# Reading a minibinder's interface with a cold shock domain protein

The target is a cold shock domain-containing protein from an unclassified Streptomyces. Its site spans strands bearing exposed aromatic rings, a largely hydrophobic helical surface, and neighboring loops.

Target sequence, possibly one domain of the protein: MPEGRVVSFDSVHGYGFVSRPSGEDAFMHANDILCDRHLITPGVPVQFEETESERGLRAFNVRPLPQEPSAGTAGTTSAAADRRVTSAELLQEFTDAIIFCAPSVTAAQIARLRERLLRVARGHGWVPD

Starting binder, with 63 residues and three helices: SEEEHIEAAFIEHEYVRLARKEPERSFRTLLKEMVDALEEKGYDPLENILRFSLAVLIWRASQ

Structure prediction before any mutation:
């Protein structure tokens, strides 16, 4: 049974991707998830089935696995956490990149995106502060 | 439309994969390429910017 981790998930539109230890990532639709979709966030380990589609591999019957630690990520859950990016560092890189890459994005939009970035990162414990 | 959201999701994901597979490539350059690809198709890139940044910046910091 294939296993992997959530790479991304658009909870509004119900589309996302799961990674595999090797091989191609697989596309998933919210209708193919066997749990509440709010549990499907980046980094969550999942089990799923695969099928070929015209757009590549598609995952279905997606369900969360017990959270870490897996043997492959044991150091990531503890030692890597001590070296995690701070909220200030995250915001600086994010803001600078938007200014560089998307000049049509307004200052008001940047401010709202910054707030959302921090809320998500803090809500999942991805930053220490 | 559903088709447009799925297409945008695949564009976003291609750049997330590149960022993870090629850590030497700068976050800023990959973000710009993703935004340009989305805008070429007429898509608003704001939500994709947010998801891409989280998926890449947090992941790279944890490596």
């Amino acid at each position: 049974m294939p296993e992997g981790r959530v790479v991304s998930f658009d909870s509004v539109h119900g589309y996302g991707f799961v990674s595999r230890p090797s091989g191609e990532d697989a596309f998933m639709h919210a209708n193919d998830i066997l749990c509440d979709r709010h549990l499907i966030t980046p980094g969550v380990p999942v089990q799923f089935e695969e099928t070929e589609s015209e757009r590549g591999l598609r995952a279905f019957n997606v369900r969360p696995l017990p959270q870490e630690p897996s043997a492959g990520t044991a150091g990531t859950t503890s030692a890597a956490a001590d070296r995690r990016v701070t909220s200030a560092e995250l915001l600086q890189e994010f803001t600078d990149a938007i200014i560089f890459c998307a000049p049509s994005v307004t200052a008001a939009q940047i401010a709202r995106l910054r707030e959302r970035l921090l809320r998500v990162a803090r809500g999942h414990g991805w930053v220490p502060d | 439309s559903e088709e447009e959201h799925i297409e945008a999701a695949f564009i976003e994901h291609e750049y997330v994969r590149l960022a993870r597979k090629e850590p030497e490539r700068s976050f800023r350059t990959l973000l710009k390429e993703m935004v340009d690809a989305l805008e070429e198709k007429g898509y608003d890139p704001l939500e994709n910017i947010l998801r891409f940044s989280l998926a890449v910046l947090i992941w790279r910091a944890s490596q």

Every structure here is predicted, and every outcome is computed from the modelled interface rather than measured.

## E47→W and S53→I

Binder E47 forms a salt bridge with target R116, and binder S53 touches target F94. What do two larger, hydrophobic side chains do?

Result: Predicted affinity is about the same, so the starting design stays. The tryptophan lies against target R112, L113 and R116, while the isoleucine still meets F94. New packing may offset the lost salt bridge.

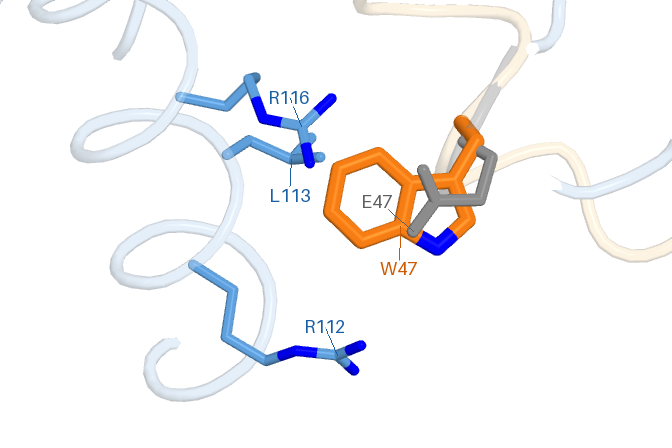
E47→W is shown with the old side chain gray, the new one orange, and target R112, L113 and R116 blue. Only one of the repeated predictions is pictured each time, with dashes for its possible hydrogen bonds; the description keeps to bonds found in a majority of the models.

## T29→S and R51→N

Binder T29 has no lasting target contact, while R51 pairs with the charge of target D10. How do shorter, neutral residues fare?

Result: Predicted affinity is higher, and this mutant becomes the best design so far. The asparagine hydrogen-bonds to target D10, and binder E47 now reaches target V12 and H13, despite nearing D10's like charge. The serine makes no steady contact, so R51→N is the likelier cause, though it is not tested alone.

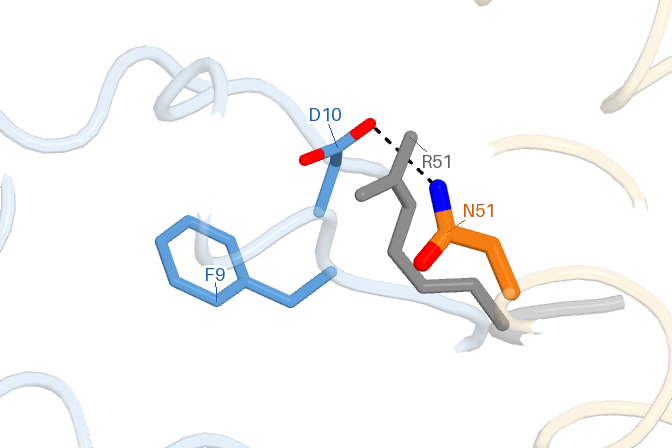
R51→N appears beside target F9 and D10.

## R17→K and L57→K

Binder R17 makes a salt bridge with target D25, and binder L57 rests on target L90 and E93. What if both become lysine?

Result: The pair is computed to be favorable and is carried forward. Binder K17 only grazes target D25, but binder R20 takes over the salt bridge. Binder K57 meets target L90 and W126, plausibly through its hydrocarbon stem. Either mutation could be responsible.

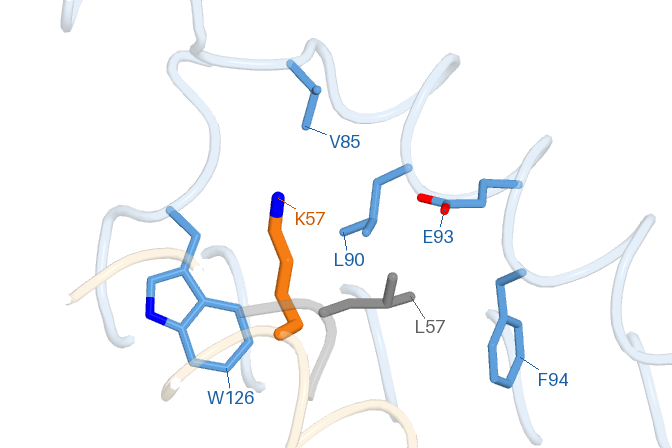
L57→K is drawn with target L90, E93, F94 and W126.

## L54→Q

In the third helix, binder L54 sits against target L117, V120 and W126. How does a polar amide compare?

Result: Predicted affinity is lower, so leucine stays. Glutamine keeps target V120 and W126 but loses L117. These nonpolar neighbors probably offer little to replace the amide's hydrogen bonds with water.

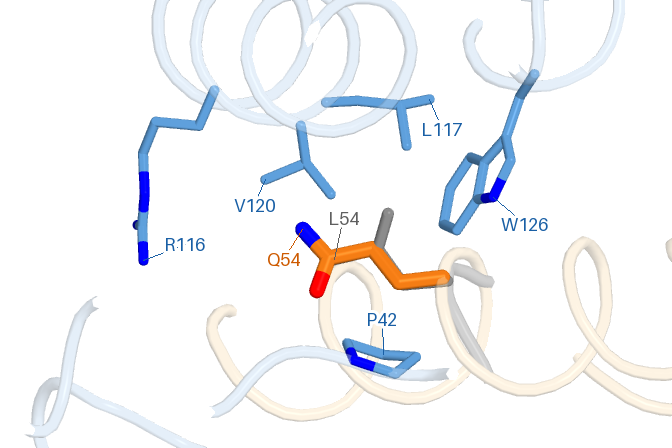
L54→Q appears among target L117, V120 and W126.

## F10→V

In the first helix, binder F10 contacts target F17, F27 and R55. What happens with a small, branched side chain?

Result: The mutation is computed to be unfavorable and is dropped. Valine merely brushes target F17, apparently lacking the ring's reach and broad face.

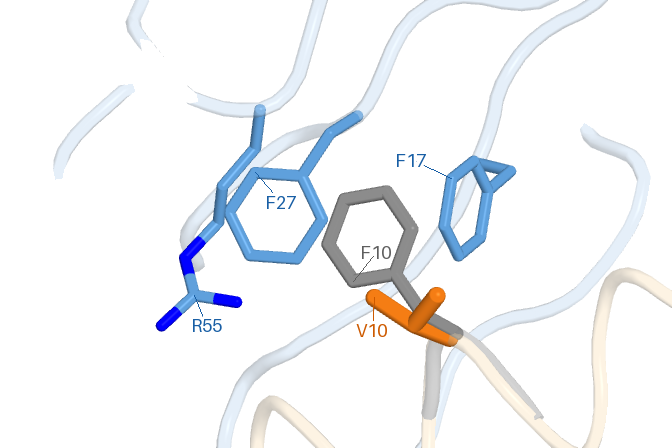
F10→V is shown with target F17, F27 and R55.

## R20→N and L46→N

Binder R20 holds the salt bridge to target D25, and binder L46 lies on target V105, Q109 and L113. What does asparagine do at both positions?

Result: Predicted affinity is far lower, and the mutant is set aside. It cannot be placed reliably on the target, so its contacts are unknown. Losing the charge pair, the hydrophobic packing or both could explain the drop.

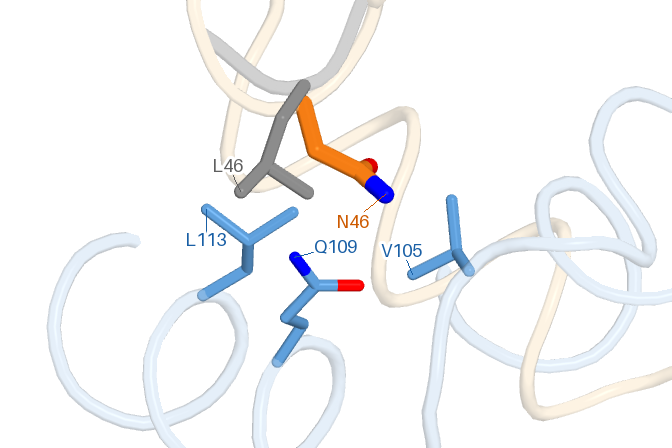
L46→N is overlaid on the earlier design's pose, beside target V105, Q109 and L113.

## A9→L and R28→V

Binder A9 skims target Y15 and F17, while binder R28 leans on target F100. What follows from enlarging one and shrinking the other?

Result: Predicted affinity is lower, and neither is kept. Leucine contacts target Y15, F17 and F27, and valine retains F100, but binder I6 loses target F27. The leucine may crowd its neighbor, although the valine could also contribute.

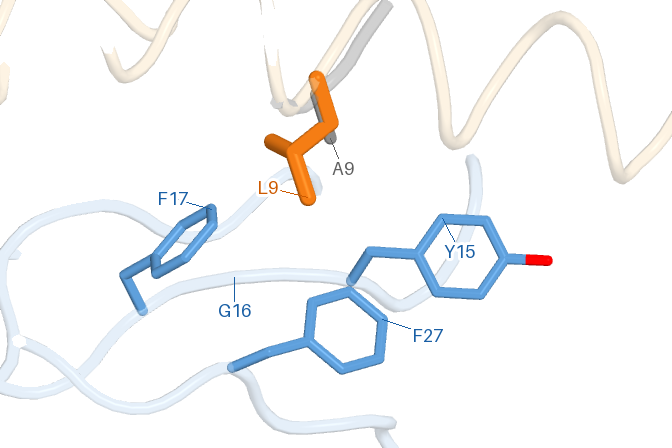
A9→L is drawn near target Y15, F17 and F27.

## E12→K and L50→K

Binder E12 hardly reaches target S8, whereas binder L50 nestles against target L113, R116 and L117. How are two lysines received?

Result: They are computed to be strongly unfavorable and are discarded. The binder shifts, its K50 has no stable contact, and its K12 remains marginal. A positive charge among leucines and beside an arginine is the likelier problem.

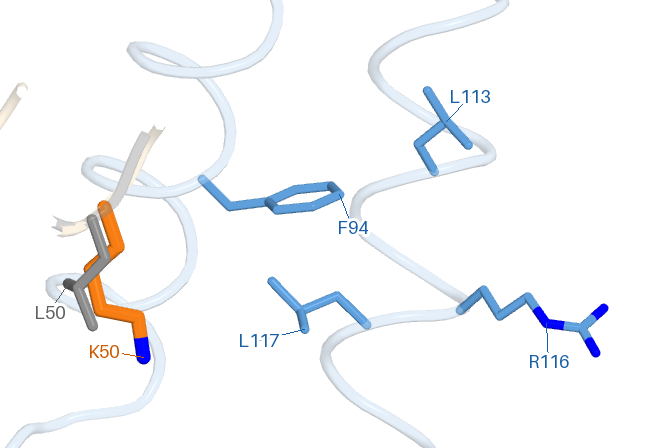
L50→K appears with target F94, L113, R116 and L117.

## F10→M

Binder F10 presents a ring to target F17, F27 and R55. How does flexible methionine compare?

Result: Predicted affinity is lower, so phenylalanine remains. Methionine reaches the same three residues, and, as with valine, binder K57 loses target W126. Reach alone seems insufficient, and a flat ring may fit these aromatic and arginine surfaces better.

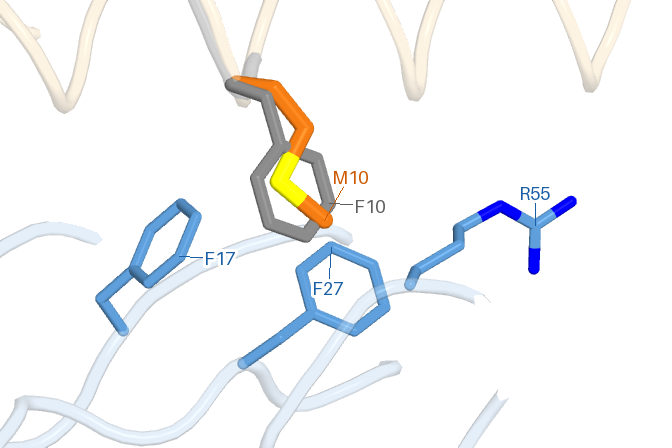
F10→M is shown beside target F17, F27 and R55.

## I58→A

Late in the third helix, binder I58 touches target P42 and W126. What does trimming it to a methyl group do?

Result: Predicted affinity is higher, making this the best design so far. Alanine keeps both contacts, and binder F27 regains target E93. Less bulk may let the helices settle more comfortably.

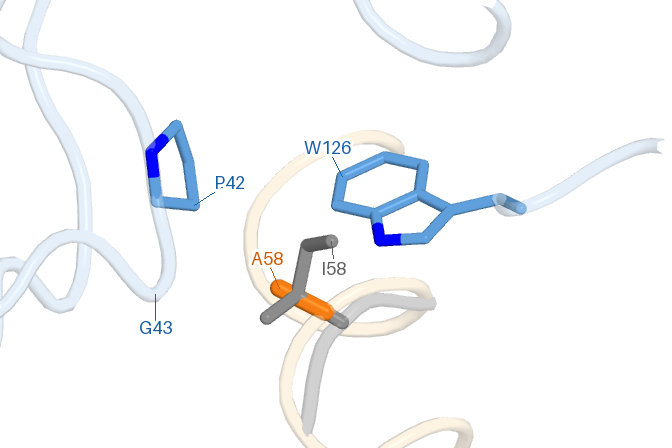
I58→A is drawn with target P42, G43 and W126.

## I6→V and R28→Q

Binder I6 contacts target F27 and R55, and binder R28 meets target F100. What changes when both are shortened?

Result: Predicted affinity is essentially unchanged, and neither is adopted. Valine trades target R55 for Y15, while glutamine keeps F100 and adds A97. Both positions seem to allow alternative packing.

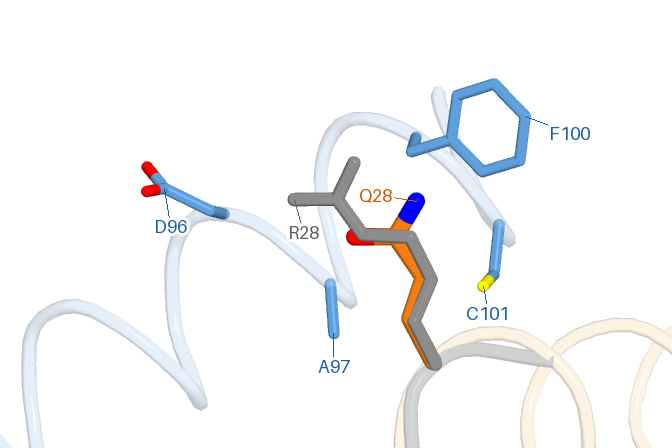
R28→Q appears near target D96, A97, F100 and C101.

## S53→T

Binder S53 lies against target F94. Does an extra methyl group matter?

Result: The mutation is computed to be about neutral, so serine stays. Threonine adds target L117, while binder F27 loses target E93, perhaps an even exchange.

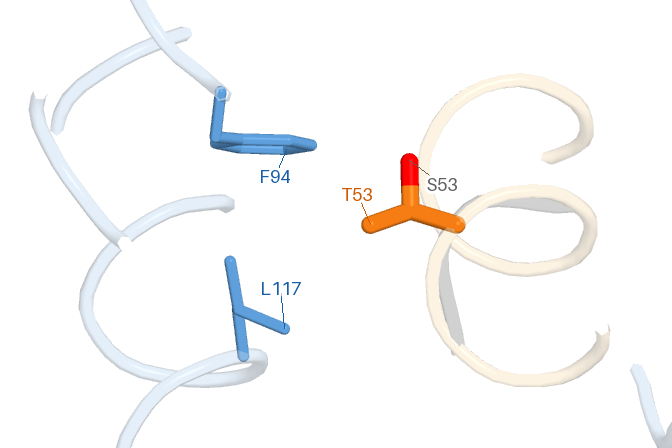
S53→T is shown with target F94 and L117.

## F10→Y

What if binder F10, facing target F17, F27 and R55, gains a hydroxyl group?

Result: Predicted affinity holds about level, and phenylalanine is retained. Tyrosine keeps all three partners. Set beside valine and methionine, this suggests that the aromatic ring is what matters.

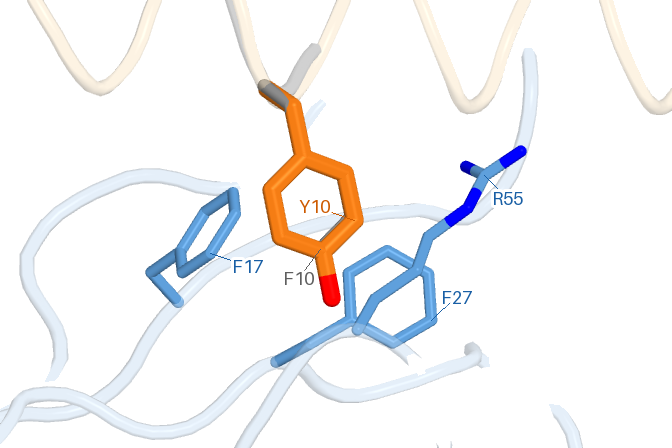
F10→Y is drawn beside target F17, F27 and R55.

## E47→W and A55→V

Binder E47 pairs with target R116 and touches V12 and H13, while binder A55 rests on target S8. What does added bulk at both positions do?

Result: Predicted affinity is far lower, and both are dropped. Tryptophan exchanges the salt bridge for contact with target L113, valine adds target V7, and binder L54 loses target P42. Because E47→W is tolerated alongside S53→I, crowding by valine is a reasonable suspect, but that comparison involves a different background.

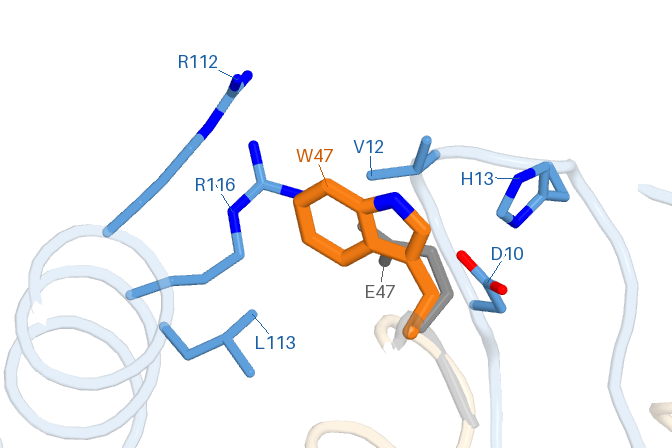
E47→W appears among target V12, H13, L113 and R116.

## H5→S

Binder H5 hydrogen-bonds to target H13 and lies against target Y15. How does serine fare?

Result: The mutation is computed to be roughly neutral and is not kept. Serine touches both residues without the hydrogen bond, which therefore seems dispensable.

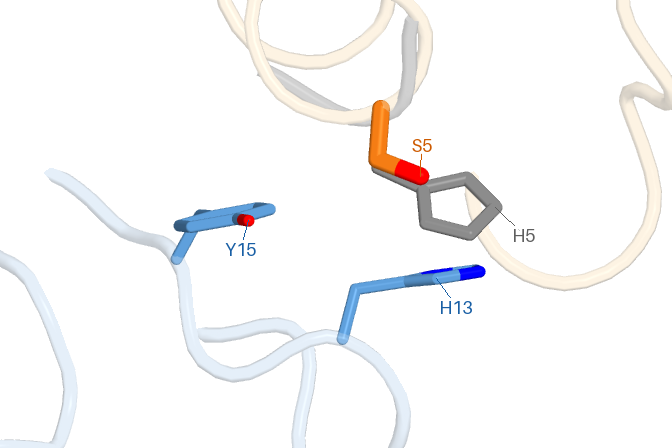
H5→S is shown with target H13 and Y15.

## E47→K and A58→I

Binder E47 sits near both acidic D10 and basic R116 of the target, and binder A58 touches target P42 and W126. What comes of reversing the charge and restoring isoleucine?

Result: The pair is computed to be strongly unfavorable and is left out. Lysine forms a salt bridge with target D10 but loses R116 and V12. Isoleucine keeps alanine's partners, yet binder L54, A55 and K57 each lose a contact. Undoing I58→A probably explains some of the drop, leaving the lysine's share uncertain.

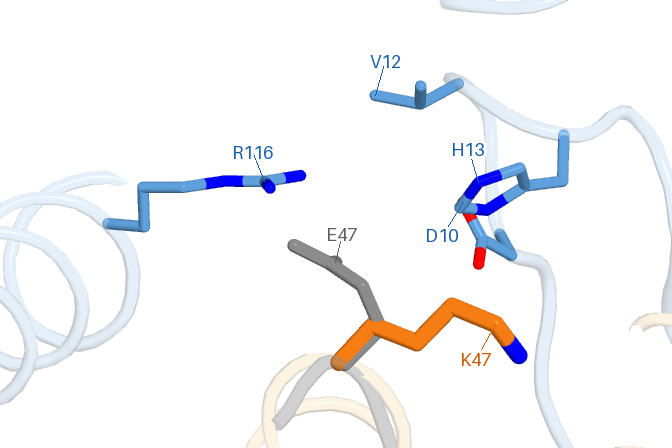
E47→K is drawn with target D10, V12, H13 and R116.

## K32→R and L54→F

Binder K32 touches target C101, and binder L54 sits among target P42, L117, V120 and W126. How do larger residues of similar chemistry compare?

Result: Predicted affinity is lower, and neither is retained. Arginine keeps target C101, phenylalanine loses P42, and binder L50 loses target L113. The ring may fit leucine's space poorly, though its effect is not isolated.

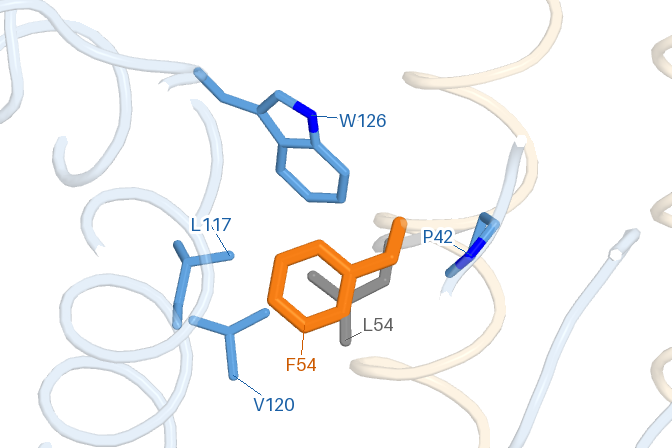
L54→F appears among target P42, L117, V120 and W126.

## What the target wants from a binder

The overall best design carries R17→K, T29→S, R51→N, L57→K and I58→A, and its predicted affinity is far higher than the starting design's.

Final sequence: SEEEHIEAAFIEHEYVKLARKEPERSFRSLLKEMVDALEEKGYDPLENILNFSLAVKAWRASQ

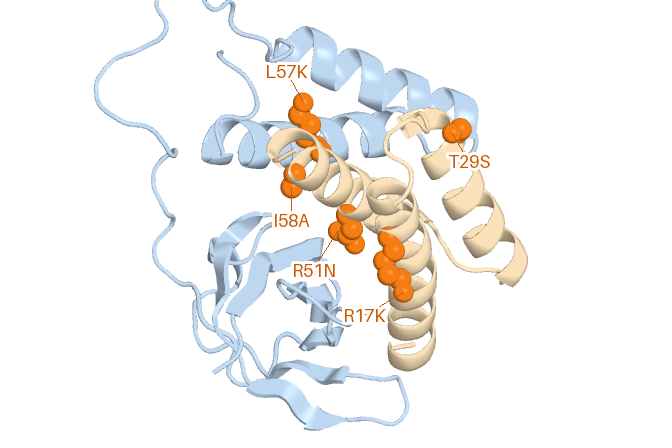
The final complex shows the target in pale blue, the binder in pale orange, and side chains that differ from the start as orange spheres.

The predictions favor an aromatic ring at binder position 10, against target F17, F27 and R55. They favor leucines at binder positions 46, 50 and 54, along the target's hydrophobic helical surface, and a small alanine at 58. Asparagine at 51 and lysine at 57 belong to favorable pairs, while positions 5, 6 and 53 tolerate some variation.

The predictions argue against valine or methionine at 10 and glutamine at 54. With less certainty, because the mutations come in pairs, they also discourage polar or charged residues at 46 and 50, charge reversal at 47, and extra bulk at 9, 54 and 55.